The surface this nanobody covers is a stretch of β-strands near the C-terminus of its target, where acidic and basic side chains lie among hydrophobic ones. The target is a type VII secretion system EssD-like domain-containing protein from Bacillales, possibly represented here by a single domain.

Target sequence: MPKTSVQQQYIDAMDEMGGGGSRIEGPGEVPEKTFADNPFDDTGKLIPNAKYKAGEHQYNYETDQLGRIEKFSTDELKLTARDERLPHDANTPGKVTGDHAGHLAGDRFGGSPEIDNLVSQSSNVNLSKYKKIENQWAAAIKEGKQVKVNVEVKYEGDDLRPSKFIIDYEIDGEFFSKDLLN

Starting nanobody: QVQLVESGGGSVQAGGSLRLSCAASGKISDLSLVGWFRQAPGKEREGVAALRVVVGSTYYADSVKGRFTVSLDNAKNTVYLQMNSLKPEDTALYYCAAVDIVRGRVLSPSNYDYWGQGTQVTVSA

Computed backbone of the complex, before any changes:
């Protein structure tokens, strides 16, 4: 029986990357991504294989071949100029019971409240583990330090819910990295 | 349990090059971070370079940036440290280290669980 169209697209992409005559090898073999001024398609879903900017400070994002956010990055994380928190979309892809709509760039950093910056996170990741890292970033920024961030979002198979976050960051030239299992 | 074995150390004149190898007994793709550390006599062990296995990101201490390059060969299950433009202050015992789950400062020895026995690099003036 055919799998869902999302599952089949992911399986087909994996076959093309790892299979026979269409095999893609090494880092230079990742499908080319295109820049999108608007990352949403006509149905309000994220465009696959895209690069886009989002949020108050226009942070950088990428989607994979299934239209899932796989990367958030910035060379300079900044605090929001707003005094008040924005309400956000609670309907993130792949959400299971108990999940939160988690910001990749937190609201206090001017992150978008829409699904161009939101993923499904366990409550422990959202409220504790990711938040602790954000507290470190905010403290460093308030001390006048430069914070560079690169978050890779990993998925299992064609699941729309992230399985792991690889959070790499740099504070005034000191390197940090964290693996957060979701 | 992963075992790490360094090789490629030796003596070289200032300005020379060496390439260190770190062969892993287990599948290196199961590790999250591999790092190179060094310890000179009477000094603390310090981070030199590191590589995020899955992501491919590389990290370098300021003292070696632009001179040293860390790389991975998955087929040989080996991480390399290419050391160019060597200086006498690079003289040290060099260690390969690794960890399954990364949890902090990339160039801090305390965040690595598996360690090799070290290989000596000596750079003469």
């Amino acid at each position: 029986m055919p799998k869902t169209s999302v599952q089949q697209q992911y399986i087909d992409a994996m076959d093309e990357m790892g299979g026979g005559g269409s095999r893609i090898e090494g880092p230079g073999e990742v499908p080319e991504k295109t820049f999108a001024d608007n990352p949403f398609d006509d149905t309000g879903k994220l465009i696959p294989n895209a690069k886009y900017k989002a949020g108050e400070h226009q942070y950088n994002y990428e989607t994979d071949q299934l239209g899932r956010i796989e990367k958030f990055s910035t060379d300079e994380l900044k605090l929001t100029a707003r005094d008040e928190r924005l309400p956000h979309d609670a309907n993130t892809p792949g959400k299971v019971t108990g999940d939160h709509a988690g910001h990749l760039a937190g609201d206090r950093f001017g992150g978008s409240p829409e699904i161009d910056n939101l993923v499904s996170q366990s409550s422990n990741v959202n409220l504790s583990k990711y938040k602790k890292i954000e507290n470190q970033w905010a403290a460093a920024i308030k001390e006048g330090k430069q914070v560079k961030v690169n978050v890779e979002v990993k998925y299992e198979g064609d699941d729309l819910r992230p399985s792991k976050f690889i959070i790499d960051y740099e504070i005034d030239g000191e390197f940090f990295s964290k693996d957060l299992l979701n | 349990q992963v075992q790490l074995v360094e090789s490629g150390g030796g003596s070289v004149q200032a300005g020379g090059s060496l390439r260190l190898s770190c062969a892993a007994s287990g599948k290196i793709s199961d590790l999250s971070l591999v790092g190179w550390f060094r310890q000179a006599p009477g000094k603390e062990r310090e981070g030199v370079a590191a590589l995020r296995v899955v992501v491919g990101s590389t990290y370098y201490a300021d003292s070696v940036k632009g001179r040293f390059t860390v790389s991975l060969d998955n087929a040989k299950n080996t991480v390399y440290l290419q050391m160019n433009s060597l200086k006498p202050e690079d003289t040290a015992l060099y260690y390969c280290a690794a960890v399954d789950i990364v949890r902090g400062r990339v160039l801090s020895p305390s965040n690595y669980d598996y360690w090799g026995q070290g290989t000596q690099v000596t750079v003469s003036a």

Numbering runs sequentially along each chain and follows no antibody scheme. Every structure and outcome here is a computed prediction, with no laboratory measurement behind it. Each mutant is made from, and compared with, the best design so far, called the incumbent. All mutations are in the binder.

## Mutant 1: position 101

With p.Ile101Lys, in CDR3, predicted affinity is lower. Ile101 only grazes target Asp179, and the mutant cannot be placed reliably on the target. A lysine near an aspartate might be expected to form a salt bridge, but proximity does not guarantee a usable geometry. The contacts leave the loss unexplained, and Ile101 stays.

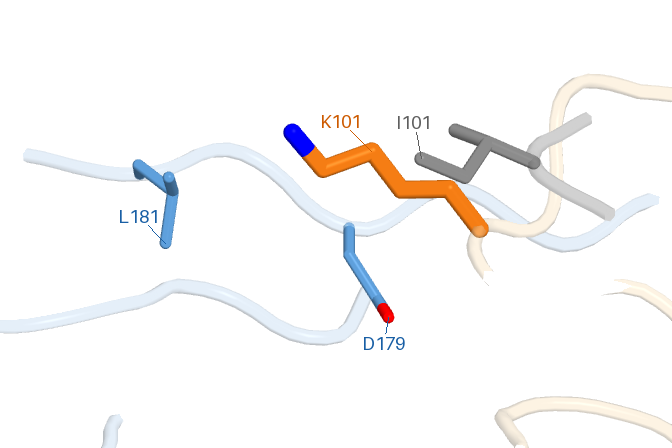
The p.Ile101Lys site near target Asp179 and Leu181, with the old side chain gray, the new one orange and target residues blue. Only one of the repeated predictions is pictured each time, with dashes for its possible hydrogen bonds; the text goes by what most predictions agree on, which may be fewer bonds.

## Mutant 2: position 32

The CDR1 mutation p.Ser32Ile is predicted to be very harmful. Ser32 hydrogen-bonds to target Asp179, whereas the mutant has no dependable binding pose. Isoleucine lacks a hydroxyl and would put branched hydrocarbon beside a carboxylate, so both lost bonding and added bulk may contribute. The serine is kept.

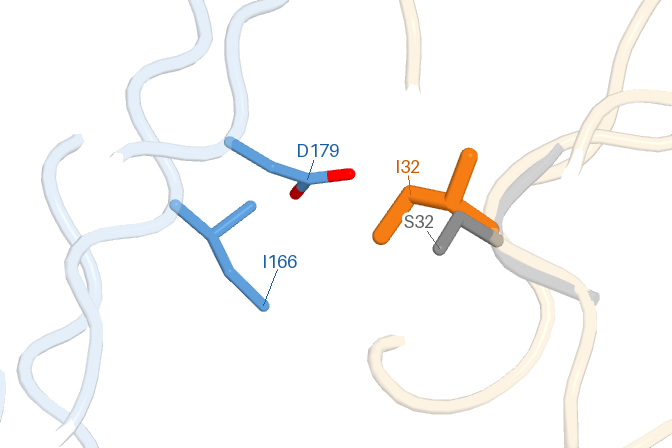
The p.Ser32Ile mutation laid onto the incumbent's pose, with target Ile166 and Asp179.

## Mutant 3: positions 32 and 59

The double mutant p.Ser32Trp/p.Tyr59Ile is predicted to bind far more weakly, and its placement is uncertain. Besides replacing the serine that bonds to target Asp179, it removes CDR2's Tyr59, which hydrogen-bonds to target Asp168 and rests against Phe175. Either change could be responsible, and neither is retained.

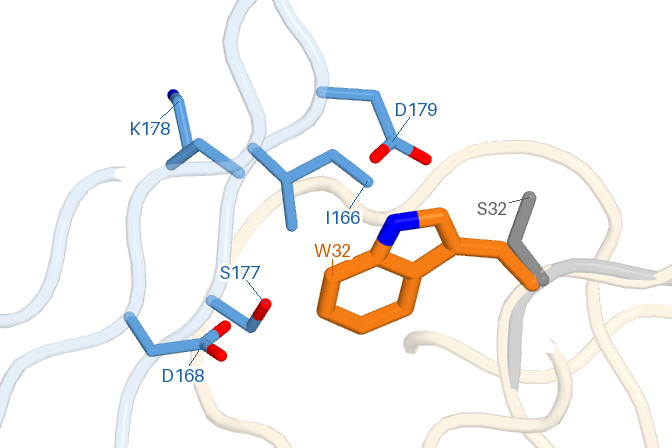
The p.Ser32Trp mutation superposed on the incumbent's pose, near target Asp168, Ser177 and Asp179.

## Mutant 4: positions 32 and 105

For p.Ser32Ile/p.Arg105Lys, predicted affinity is much lower, with no credible pose. In the incumbent, Arg105 of CDR3 forms a salt bridge with target Glu174 and lies against Phe176. Lysine preserves the charge but lacks the flat guanidinium group. Since p.Ser32Ile is already very damaging alone, this discarded pair says little about lysine.

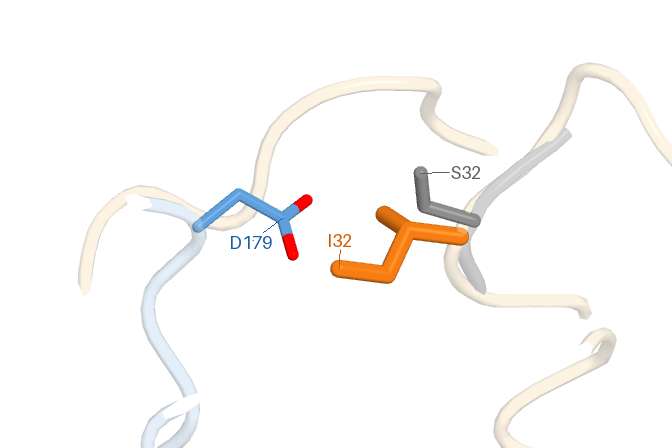
The p.Ser32Ile mutation overlaid on the incumbent's pose beside target Asp179.

## Mutant 5: positions 32 and 52

Combining p.Ser32Tyr/p.Arg52Gly is predicted to be severely harmful. Arg52, in CDR2, forms salt bridges with target Asp168 and Asp179 and hydrogen-bonds to Ser177. Glycine can do none of this, while tyrosine holds its hydroxyl much farther from the backbone than serine does. No trustworthy pose emerges, the two effects cannot be separated, and the incumbent stands.

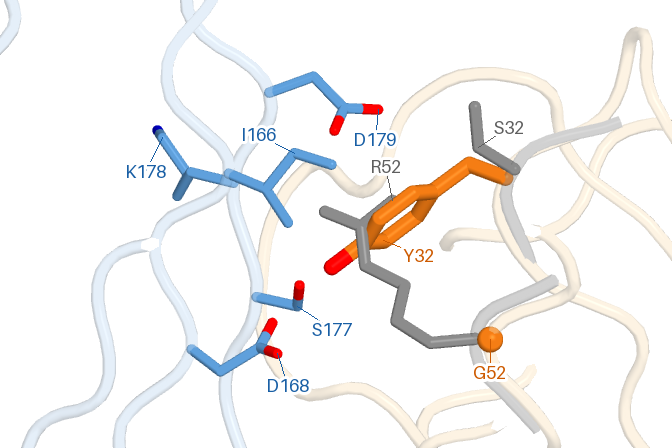
The p.Ser32Tyr/p.Arg52Gly pair laid onto the incumbent's pose, with target Asp168, Ser177 and Asp179.

## Mutant 6: positions 54 and 55

The CDR2 mutant p.Val54Glu/p.Val55Leu is predicted to bind more tightly. Val54 merely brushes target Lys154; in a shifted pose, Glu54 forms a salt bridge with Lys164 and contacts Ile166. Leu55 lies against target Glu152 and Ile166, as the valine does. An acid plausibly suits this lysine-bearing patch, and leucine may fill its space better, but the credit belongs to the pair. This becomes the incumbent.

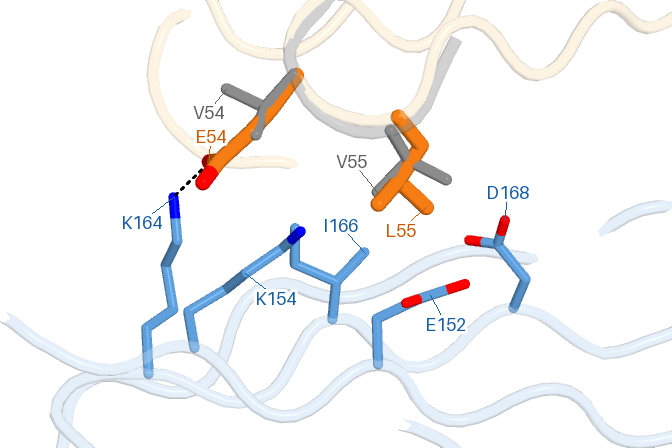
The p.Val54Glu/p.Val55Leu pair near target Glu152, Lys154, Lys164 and Ile166, with the old binder laid onto the new pose.

## Mutant 7: position 102

Predicted affinity is far lower with p.Val102Trp. Val102, in CDR3, sits against target Ser177 and Asp179, and its main chain hydrogen-bonds to that of Asp179. The mutant has no reliable pose, suggesting that an indole ring cannot fit where the backbones approach so closely. Valine remains.

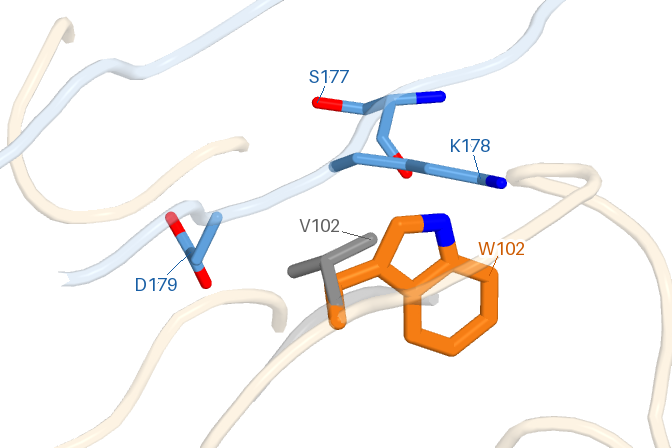
The p.Val102Trp mutation superposed on the incumbent's pose, with target Ser177, Lys178 and Asp179.

## Mutant 8: positions 58 and 104

Introducing p.Thr58Trp/p.Gly104Trp is predicted to be highly harmful, and leaves the pose unresolved. Thr58, in CDR2, has no persistent target contact, but Gly104, in CDR3, shares a backbone hydrogen bond with target Ser177. Glycine permits close approaches and conformations that tryptophan resists, making position 104 the likelier cause, though it is not tested alone. Both mutations are dropped.

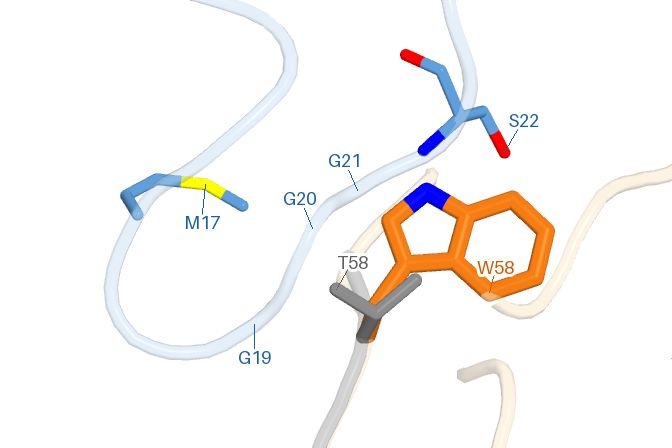
The p.Thr58Trp mutation overlaid on the incumbent's pose, near target Met17 and Gly19 through Ser22.

## Mutant 9: position 59

The mutation p.Tyr59Phe is predicted to be harmless, leaving affinity about the same. The hydrogen bond to target Asp168 disappears and the pose shifts, but the ring still meets Phe175. The hydroxyl therefore seems dispensable here, perhaps because water can satisfy the aspartate instead. With no clear gain, the incumbent keeps Tyr59.

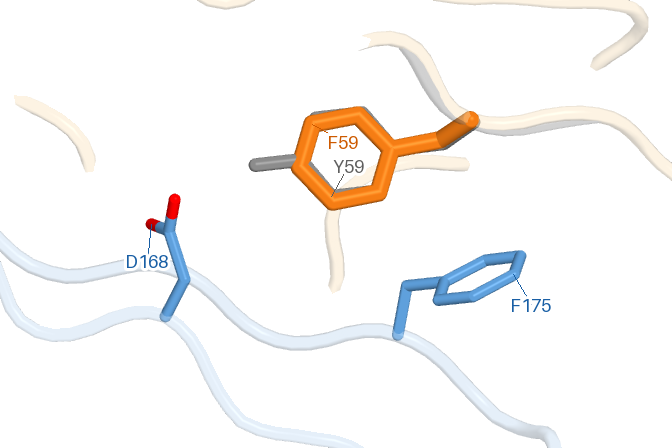
The p.Tyr59Phe site with target Asp168 and Phe175, the old binder laid onto the new pose.

## Mutant 10: positions 54 and 106

The mutant p.Glu54Val/p.Val106Leu is predicted to bind more weakly, and it adopts a different pose. Val54 gives up the salt bridge with target Lys164, instead reaching that residue through a backbone hydrogen bond and lying against it, Asp179 and Leu181. In the incumbent's CDR3, Val106 pairs its backbone with target Phe175 and nestles along Phe175, Phe176 and Ser177; Leu106 holds no lasting contact. Valine's preference for strand conformations may matter, but so may the lost charge. Neither change is kept.

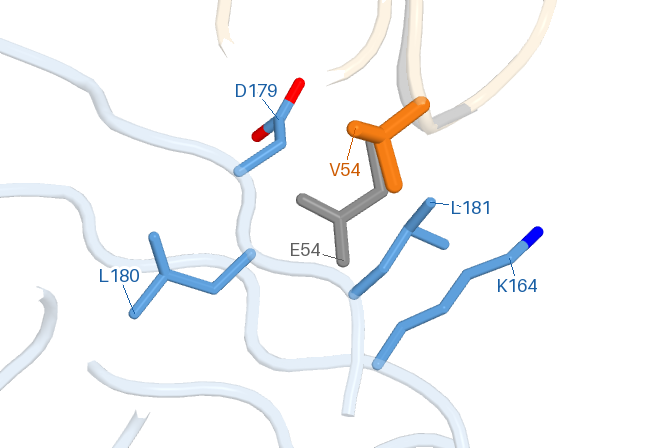
The p.Glu54Val mutation near target Lys164, Asp179 and Leu181, with the old binder laid onto the new pose.

## Mutant 11: positions 57 and 110

With p.Ser57Thr/p.Ser110Asp, predicted affinity is higher. Position 57, in CDR2, only skims target Asp168 before and after, and position 110, in CDR3, has no regular target contact in either form. The pose shifts, but these contacts do not account for the gain. Both mutations pass into the new incumbent.

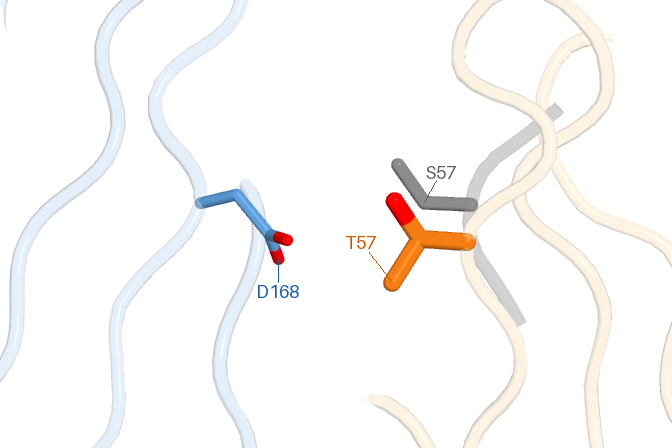
The p.Ser57Thr mutation beside target Asp168.

## Mutant 12: positions 52 and 101

Predicted affinity is much lower for p.Arg52Thr/p.Ile101Leu, which has no convincing pose. In the incumbent, Arg52 bonds to target Ser177 and forms a salt bridge with Asp179, while Ile101 lightly touches Asp179 and Leu181. Short, neutral threonine probably cannot stand in for arginine, although the leucine may also contribute. The pair is set aside.

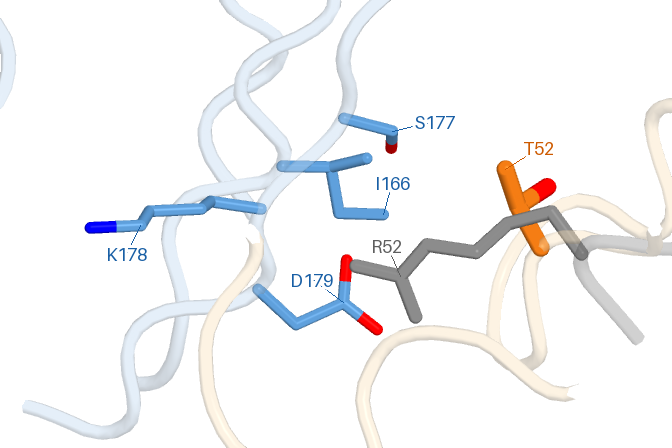
The p.Arg52Thr mutation with target Ile166, Ser177, Lys178 and Asp179.

## Mutant 13: position 111

The CDR3 mutation p.Asn111Asp is predicted to be harmful. Neither residue contacts the target consistently, and binder Leu107 actually gains a contact with target Phe175, so the contacts offer no explanation. A new negative charge beside binder Asp110 might disturb the loop, but that is conjecture. Asn111 is retained.

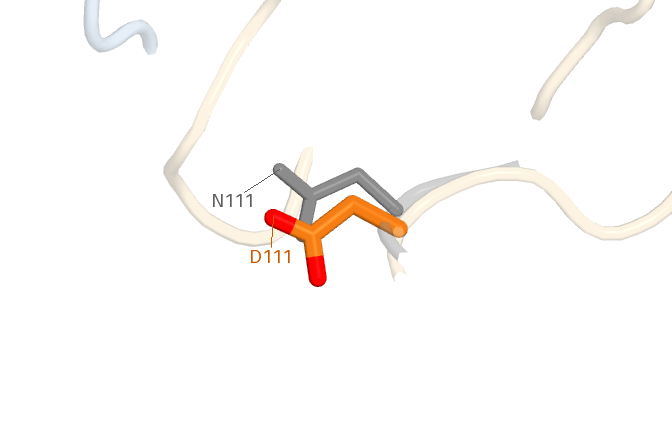
The p.Asn111Asp site, with the old binder laid onto the new pose and no target residue near enough to draw.

## Mutant 14: position 102

Carrying p.Val102Ala, the nanobody is predicted to bind more tightly. Alanine gives up valine's packing against target Asp179 but keeps the backbone hydrogen bonds to it, and still touches Ser177 and Lys178. Neighbouring binder Arg103 gains a main-chain hydrogen bond with target Ser177. The smaller side chain probably lets the loop settle against the strand, consistent with the poor result for tryptophan. This mutant becomes the incumbent.

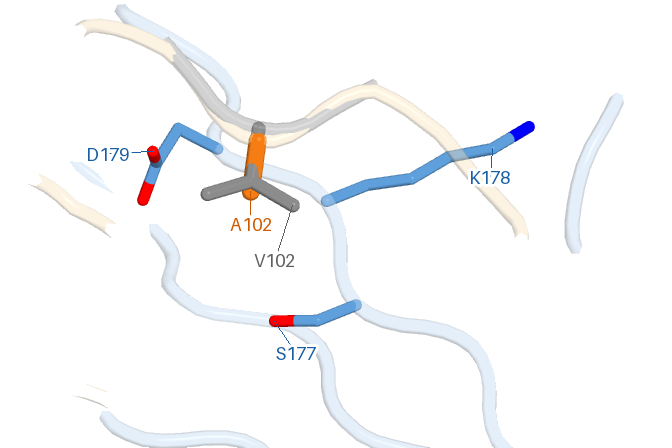
The p.Val102Ala mutation with target Ser177, Lys178 and Asp179.

## Mutant 15: positions 59 and 102

The combination p.Tyr59Phe/p.Ala102Asp is predicted to bind far more weakly. Phe59 again keeps target Phe175 and loses the bond to Asp168. Asp102 makes only glancing contact with target Asp179, and the backbone bonds from binder positions 102 and 103 vanish. New packing of binder Arg52 against target Ile166 and Asp168, and of binder Glu54 against Ile166, does not compensate. Since p.Tyr59Phe is harmless in an earlier background, repulsion between Asp102 and target Asp179 is the likelier cause. The incumbent is unchanged.

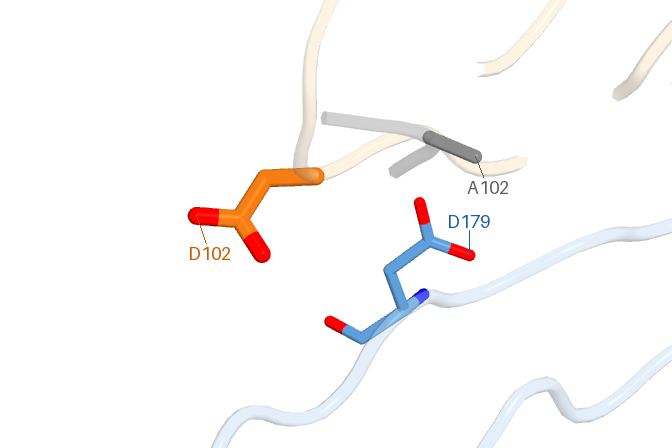
The p.Ala102Asp mutation beside target Asp179, with the old binder laid onto the new pose.

## The resulting design

The best design is mutant 14, carrying p.Val54Glu/p.Val55Leu/p.Ser57Thr/p.Val102Ala/p.Ser110Asp. Its predicted affinity is far higher than that of the starting nanobody, and its interface is modelled with confidence.

Final sequence: QVQLVESGGGSVQAGGSLRLSCAASGKISDLSLVGWFRQAPGKEREGVAALRVELGTTYYADSVKGRFTVSLDNAKNTVYLQMNSLKPEDTALYYCAAVDIARGRVLSPDNYDYWGQGTQVTVSA

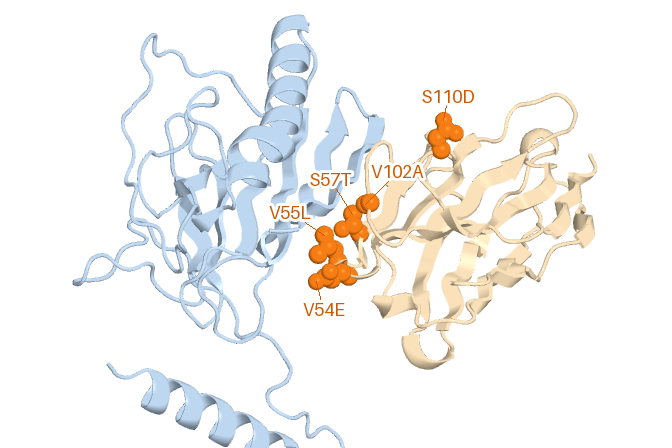
The final complex, with the target pale blue, the binder pale orange and side chains that differ from the start as orange spheres.

## What the target asks of a binder

The predictions favor a CDR3 that pairs its backbone, from positions 102 to 106, with the target strand running from Phe175 to Asp179. Position 102 does best with a small, uncharged side chain. Gly104 and Val106 appear worth preserving, as does Arg105 opposite target Glu174, though none is varied alone.

Around this strand, the favored design complements the target's charges. Binder Ser32 offers a compact hydroxyl to Asp179, Arg52 spans Asp168 and Asp179, and Glu54 pairs with Lys154 and Lys164. Binder Leu55 supplies hydrocarbon against target Ile166, and position 59 an aromatic ring against Phe175, its hydroxyl apparently optional. Thr57 and Asp110 are favored together for reasons the contacts do not reveal.

The predictions argue against bulk at binder positions 32 and 102, an acid at 102, lysine at 101 and aspartate at 111. On the evidence of double mutants only, they also discourage giving up Arg52.